# Reading a minibinder interface on NAD(P)H-flavin reductase

The target, NAD(P)H-flavin reductase from Photorhabdus luminescens: TTLSCKVTSVEAITDTVYRVRLLPDSPFLFRAGQYLMVVMDERDKRPFSMASTPSEKEFIELHIGASELNLYAMAVMDRILDQKVINIDIPHGKAWFRKSSANPLLLIAGGTGFSYTRSILLTALEEQPKRHISMYWGGRESQHLYDLAELRLLTERYPNLKVIPVVEQSDNGWCGRTGTVLKAVLEDFGSLANYDIYIAGRFEMAKIARERFCSERDASADSMYGDAFEFI

The starting design, a 74-residue minibinder: SDEEMLERAKELLEEVNEENIDKILKEMFEEFGDLAQAFMFVIFQEEEEYDEELATSKGFVSLFLKRLERRVER

Predicted structure:
Amino acid sequence: TTLSCKVTSVEAITDTVYRVRLLPDSPFLFRAGQYLMVVMDERDKRPFSMASTPSEKEFIELHIGASELNLYAMAVMDRILDQKVINIDIPHGKAWFRKSSANPLLLIAGGTGFSYTRSILLTALEEQPKRHISMYWGGRESQHLYDLAELRLLTERYPNLKVIPVVEQSDNGWCGRTGTVLKAVLEDFGSLANYDIYIAGRFEMAKIARERFCSERDASADSMYGDAFEFI
Amino acid sequence: SDEEMLERAKELLEEVNEENIDKILKEMFEEFGDLAQAFMFVIFQEEEEYDEELATSKGFVSLFLKRLERRVER
């Protein structure tokens, strides 16, 4: 469904990542973990995870990584800053949050893939506050984990939530986990047999996660979700 | 058909260069529909990470073909 949206706020949250809030002109529905397409023209639609929750009716929030390495997203940001109105096609994606399960949750994301897991995390905390949730968020450097303060506040409020930030290139101020998120998960879990697993990652990361979690940690492939799985 | 889909992706790979990438992306979206959409989503969700294969237009389309081939195989 294509909707017209007012751009209600734009915030630079890192050198390259923008928090953008949209208000559609009509009622909208989506499931946590889905994405929308920004309509640049009839043959040009550009995908972004909805970082807000389905219950947040005042806005849809996007985290848009716009850098010289991503001219695709830069063009979207240019339009947003110029026009303050954009069209979206909503919703899309099959790796949405399955609410009928009470299994512990494992949420895995890198970089702005956090948008995907954030929607799921916040929805689960709202609707299933006693559910155990472990969230692993990886970035190249500590600055790329741009919403850690919010996540740390959530761990104080929700005792069943654990958040494990992981950086590939530690800087002089980083005392946490290093390496990849997959390495960190494998170090921390002896078994994933009863976990529902949601992964925002590219093809190789998703492929390795499925292979190793299932063969080495007894995960069920039927309980693993991510858009990359369609391609592996 | 799967064969027609793969042949078309191979044609796009032969055609693509740094000057026509915008045109090729539009053809991918129009001709492959939901598959191109999902591919784009997965790739651009974590754009800040360097990937040598994605640094060129040829690399980008080659990866798309590789992912389609894997999907057909399973």
């Amino acid at each position: 469904t294509t909707l017209s949206c007012k751009v209600t706020s734009v915030e630079a949250i890192t050198d390259t990542v923008y928090r953008v809030r949209l208000l559609p002109d009509s009622p909208f529905l989506f499931r946590a973990g889905q994405y929308l397409m920004v309509v640049m023209d009839e043959r040009d639609k550009r995908p972004f995870s909805m970082a807000s929750t389905p219950s947040e009716k005042e806005f849809i929030e996007l985290h848009i990584g716009a850098s010289e390495l991503n001219l695709y997203a830069m063009a979207v940001m240019d339009r947003i800053l110029d026009q303050k109105v954009i069209n979206i096609d909503i919703p899309h994606g099959k790796a949405w949050f399955r609410k009928s399960s009470a299994n512990p949750l494992l949420l895995i994301a890198g970089g702005t893939g956090f948008s995907y897991t954030r929607s799921i995390l916040l929805t689960a905390l709202e609707e299933q506050p006693k559910r155990h949730i472990s969230m692993y968020w990886g970035g190249r450097e500590s600055q790329h984990l741009y919403d850690l303060a919010e996540l740390r506040l959530l761990t104080e409020r929700y005792p069943n939530l654990k958040v494990i930030p992981v950086v590939e290139q530690s800087d002089n101020g980083w005392c946490g986990r290093t390496g990849t998120v997959l390495k960190a998960v494998l170090e921390d879990f002896g078994s994933l047999a009863n976990y529902d697993i949601y992964i925002a990652g590219r093809f190789e990361m998703a492929k390795i996660a499925r292979e190793r979690f299932c063969s080495e940690r007894d995960a069920s492939a039927d309980s693993m979700y991510g858009d990359a799985f369609e391609f592996i | 058909s799967d064969e027609e889909m793969l042949e078309r992706a191979k044609e796009l790979l032969e055609e693509v260069n740094e000057e026509n990438i915008d045109k090729i992306l539009k053809e991918m979206f129009e001709e492959f529909g939901d598959l191109a959409q999902a591919f784009m989503f997965v790739i651009f969700q974590e754009e800040e990470e360097y990937d040598e294969e994605l640094a060129t237009s040829k690399g980008f389309v080659s990866l798309f073909l590789k992912r389609l081939e894997r999907r057909v195989e399973r």

Binder helix 3 runs through the middle of the site, between the target's Y35, P47 and Y72 and its F203 and F231. Helix 2 meets a charged patch around target D41 and R43, while helix 4 lies against F203 and the target's C-terminal residues.

All structures and binding outcomes here are computed, and none comes from an experiment. Each step is compared with the current lead, the best design so far, which at first is the starting design.

## Helices 3 and 4 at the center of the site

Step 1, R67F in helix 4, is predicted to bind far more weakly. Arginine lies against target F203 and F231 and hydrogen bonds to the F231 backbone. Phenylalanine keeps only the F203 contact, and the binder sits differently. A ring cannot supply that hydrogen bond, which may be why it fails even among aromatic neighbors.

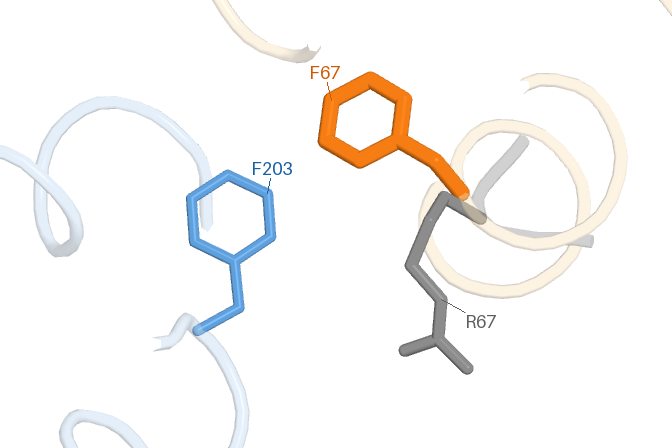
R67F beside target F203, with the old binder laid onto the new pose, the old side chain gray, the new one orange and the target residue blue. Only one of the repeated predictions is pictured each time, with dashes for its possible hydrogen bonds; the text counts only contacts that most of the models share.

Step 2 makes F41L in helix 3, and predicted binding stays about the same. Leucine retains the ring's contacts with target Y35, P47 and D227, trading S49 for F48. Aromaticity therefore seems dispensable here, but the lead keeps F41.

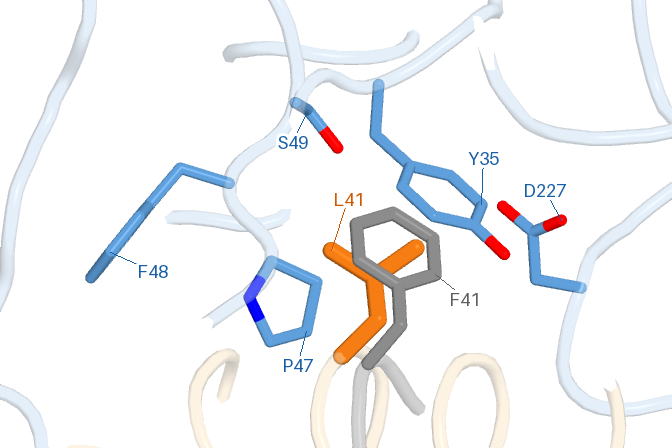
F41L among target Y35, P47, F48, S49 and D227.

With F41R, step 3 is expected to bind much more weakly. The binder can no longer be placed reliably, so its new contacts are unknown. Since leucine is tolerated, the likely problem is burying a charge against target Y35 and P47.

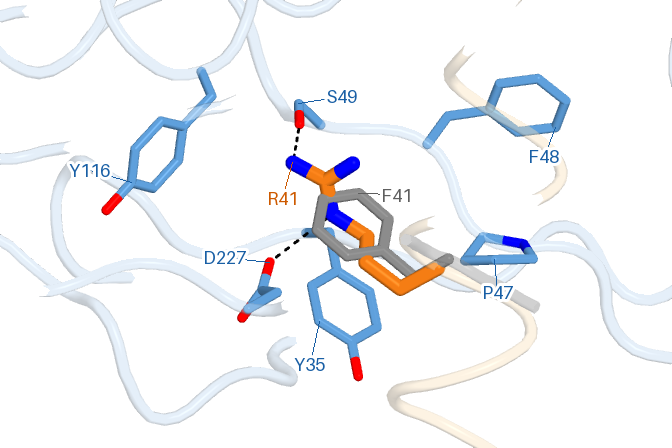
F41R with target Y35, P47, F48, S49, Y116 and D227.

Step 4, Q45D at the end of helix 3, sharply weakens predicted binding. Q45 hydrogen bonds through its backbone to target T112 and G113, whereas the variant has no dependable binding position. Aspartate has the same backbone atoms, so its charge or shorter reach may be responsible.

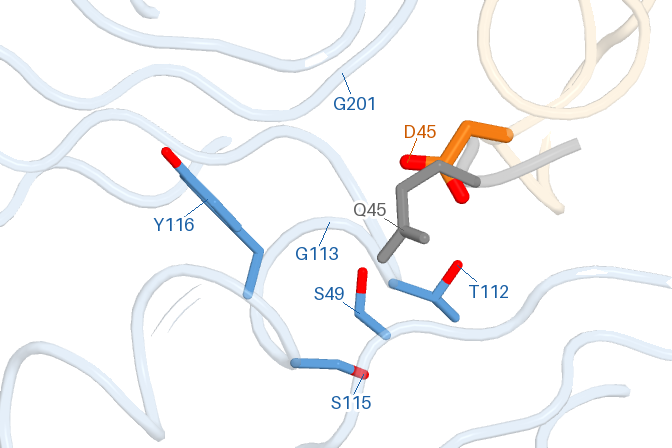
Q45D near target S49, T112, G113 and Y116.

## Helix 2 and its neighbors

Step 5 combines K26E, F29Y, L35N and M40L, and is predicted to bind far more weakly. In the lead's helix 2, K26 forms a salt bridge with target D41, and F29 rests on target M37 and K45. In helix 3, L35 grazes target E230 and F231, and M40 meets target P47 and Y72. The variant's placement is uncertain. Repulsion between binder E26 and target D41 is plausible, but no single substitution can be blamed.

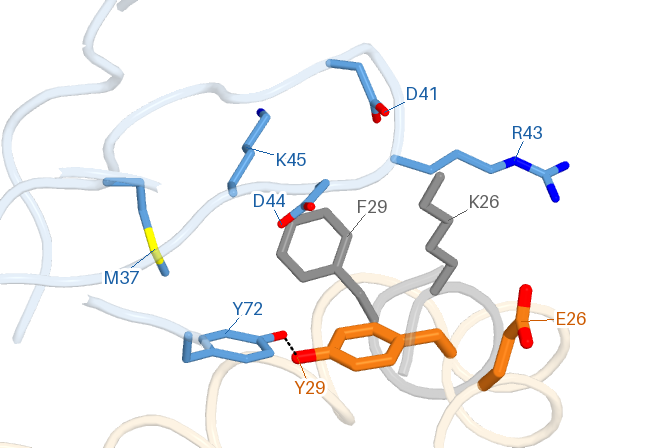
F29Y and K26E with target M37, D41, R43, D44, K45 and Y72.

For step 6, F29Q, the prediction is weaker binding. Glutamine replaces the ring's contacts with target M37 and K45 with a hydrogen bond to the K45 backbone. The binder shifts, and its Q37 loses hydrogen bonds to target Y35 and H92. The new polar contact apparently does not repay those losses.

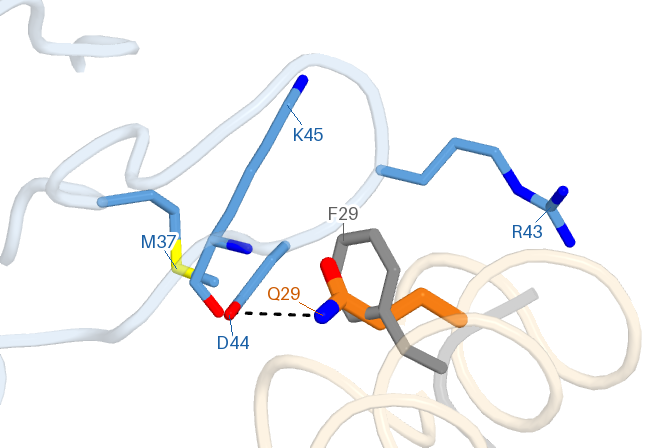
F29Q beside target M37, R43, D44 and K45.

## Around target F203

Step 7, V42L in helix 3, is expected to bind far more weakly. Valine nestles among target R202, F203, D227 and A228, while leucine yields no trustworthy model of the complex. Both are hydrophobic, which points to size or branching as the constraint.

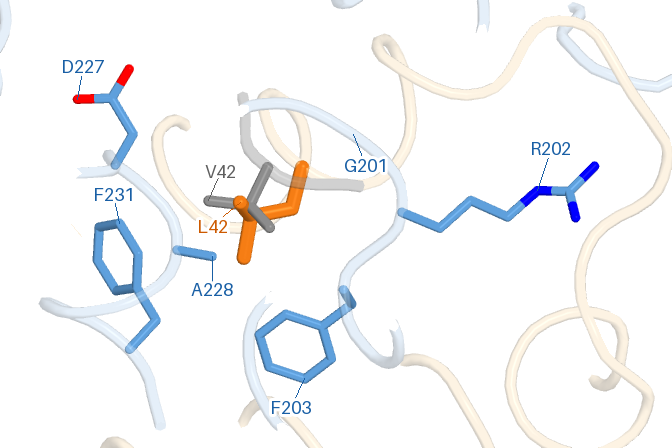
V42L among target R202, F203, D227 and A228.

In step 8, L63N in helix 4 causes a large drop in predicted binding. Leucine leans on target F203, which asparagine hardly reaches. Binder V42 also loses contact with target R202 and D227, suggesting that L63 both covers the ring and helps seat helix 3.

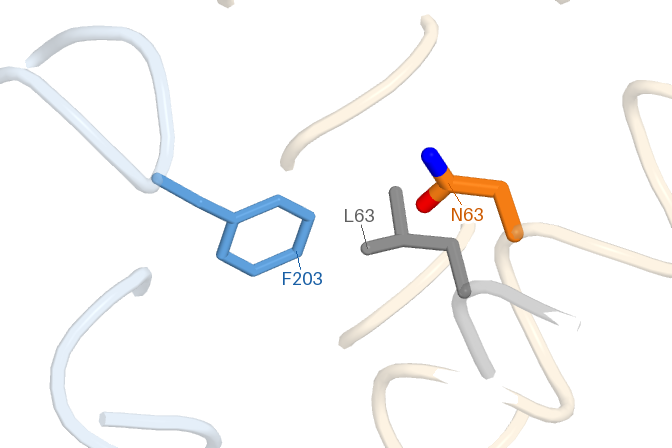
L63N next to target F203.

V42Y, step 9, is modelled as binding much more weakly. No reliable arrangement replaces valine's fit against target F203 and A228. Together with V42L, this suggests a space too small for larger side chains.

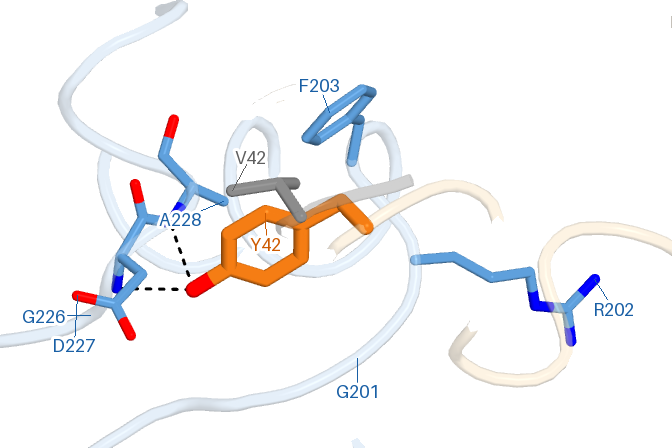
V42Y with target R202, F203, D227 and A228.

## The charged patch, helix 3 and the following loop

Step 10 introduces K26W, and predicted binding falls steeply. Lysine pairs with target D41 and lies along R43, but with tryptophan the binder's position is unresolved. A bulky, neutral ring cannot form the salt bridge, which probably contributes.

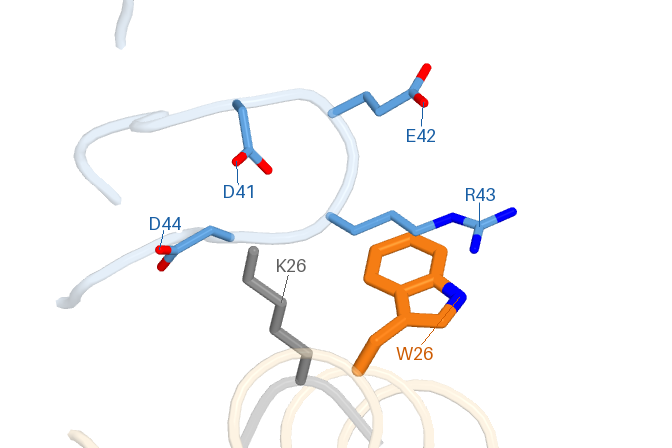
K26W near target D41, E42, R43 and D44.

Step 11 joins K23E, F29Q, A38L and E47D, and is predicted to bind more tightly. Binder positions 23 and 47 previously had no steady partner. Now E23 in helix 2 forms a salt bridge with target R43, and D47 in the loop hydrogen bonds to the backbone of target T112. In helix 3, L38 extends alanine's contact with target F231 to D227 and E230. Q29 again exchanges ring contacts for a hydrogen bond to the target's K45 backbone.

Credit cannot be assigned to any one substitution. F29Q alone was unfavorable, so its companions may offset its cost or change its setting. All four pass into the current lead.

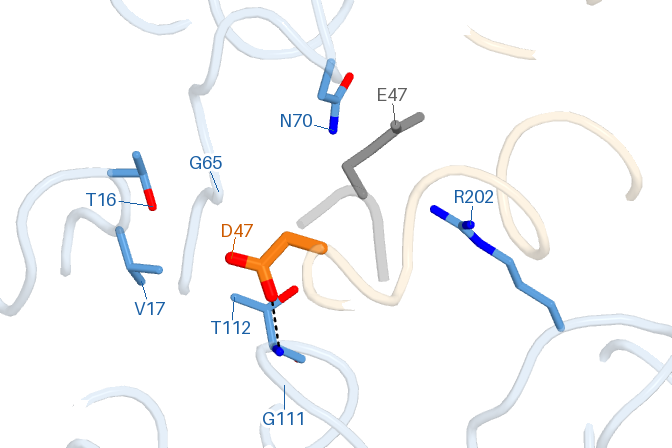
E47D with nearby target residues, including N70, G111, T112 and R202.

Step 12, E48D in the loop, is expected to bind slightly more tightly. Glutamate touches target G111, G139 and H144 and hydrogen bonds to the R140 backbone, while the shorter aspartate only brushes R140 and H144. These contacts do not explain the gain. D48 is carried forward.

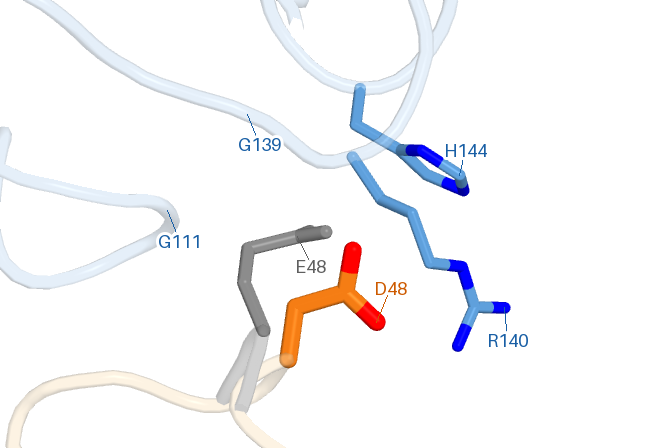
E48D beside target G111, G139, R140 and H144.

## Against target Y72, F231 and F203

With L25I in helix 2, step 13 gives marginally tighter predicted binding. Both isomers rest against target Y72. Elsewhere, binder L63 regains target F203, R70 regains target I232, and R67 recovers its hydrogen bond to target F231, although other hydrogen bonds disappear. The different branching may subtly adjust how the helices sit. I25 joins the current lead.

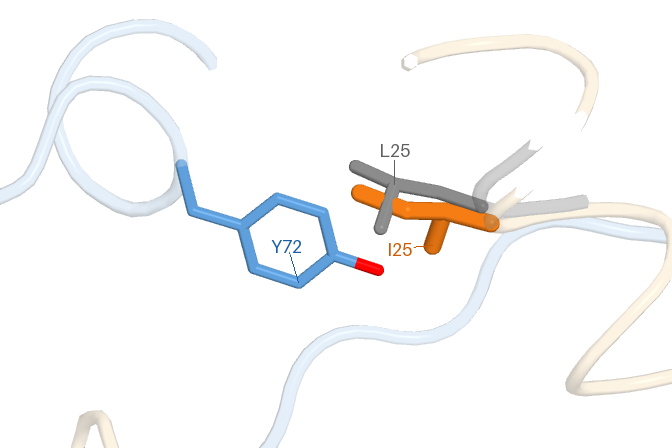
L25I against target Y72.

Step 14, L38W, is predicted to bind far more weakly. Leucine contacts target D227, E230 and F231, whereas tryptophan meets F203, A228 and F231. The binder moves, and its Q29 loses the hydrogen bond to target K45. The large ring seems to fit only by displacing the binder, and L38 stays.

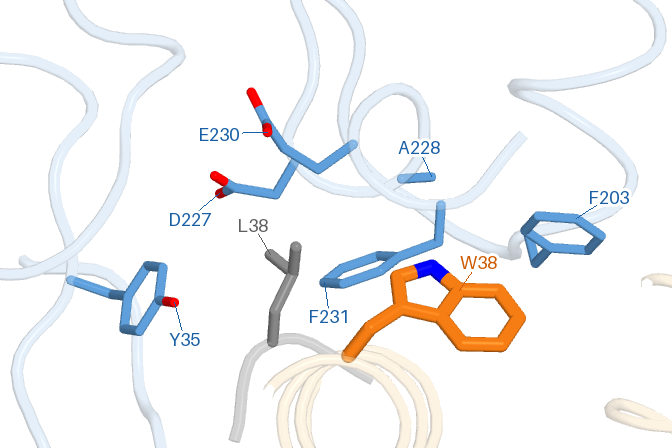
L38W among target F203, D227, A228, E230 and F231.

In step 15, I43E in helix 3 weakens predicted binding. Isoleucine touches target F203 and makes a backbone hydrogen bond to R202. Glutamate contacts both and forms a salt bridge with R202, but binder F39 loses its hold on target F203 and F231. The ion pair may not repay the cost of a charge beside this nonpolar cluster, and the lead retains I43.

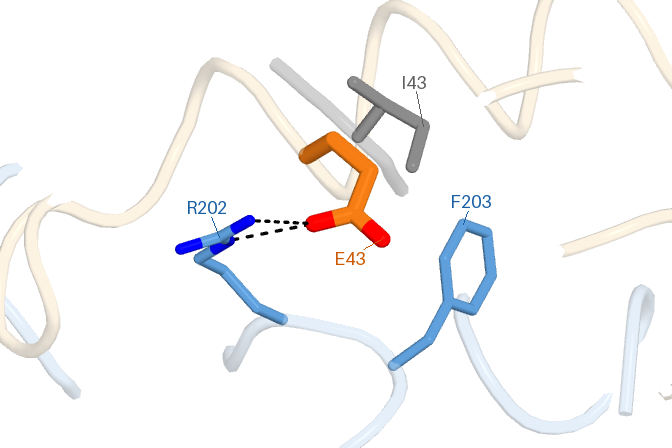
I43E with target R202 and F203.

## The whole interface

The best design is that of step 13, predicted to bind far more tightly than the start. It carries K23E, L25I, F29Q, A38L, E47D and E48D.

Its sequence: SDEEMLERAKELLEEVNEENIDEIIKEMQEEFGDLAQLFMFVIFQEDDEYDEELATSKGFVSLFLKRLERRVER

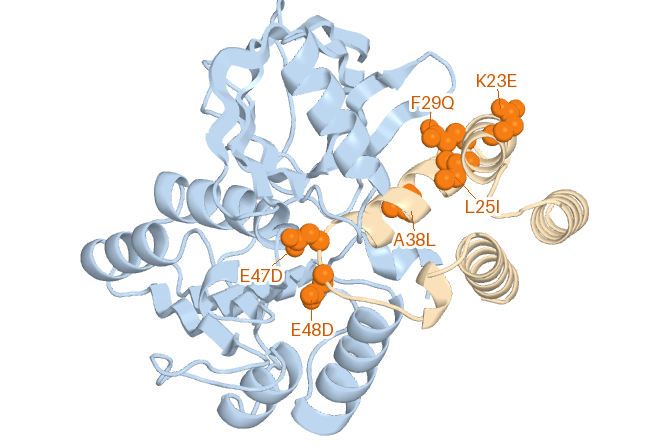
The final complex, with the target pale blue, the binder pale orange and side chains that differ from the start as orange spheres.

The predictions favor a hydrophobic, carefully sized face on binder helix 3: phenylalanine or leucine at 41, compact valine at 42, isoleucine at 43, and leucine rather than tryptophan at 38. Glutamine is preferred to aspartate at 45. On helix 4, they favor leucine at 63 against target F203, and arginine at 67, which can both lie against the target's rings and bond to its backbone.

Around that core, the best model has lysine at binder position 26 facing target D41, with small gains from isoleucine at 25 and aspartate at 48. Binder E23, Q29, L38 and D47 are supported as improvements only as a group. The predictions argue against extra bulk at 42, tryptophan at 26 or 38, introducing charge at 41, 43 or 45, a small polar residue at 63, and phenylalanine at 67.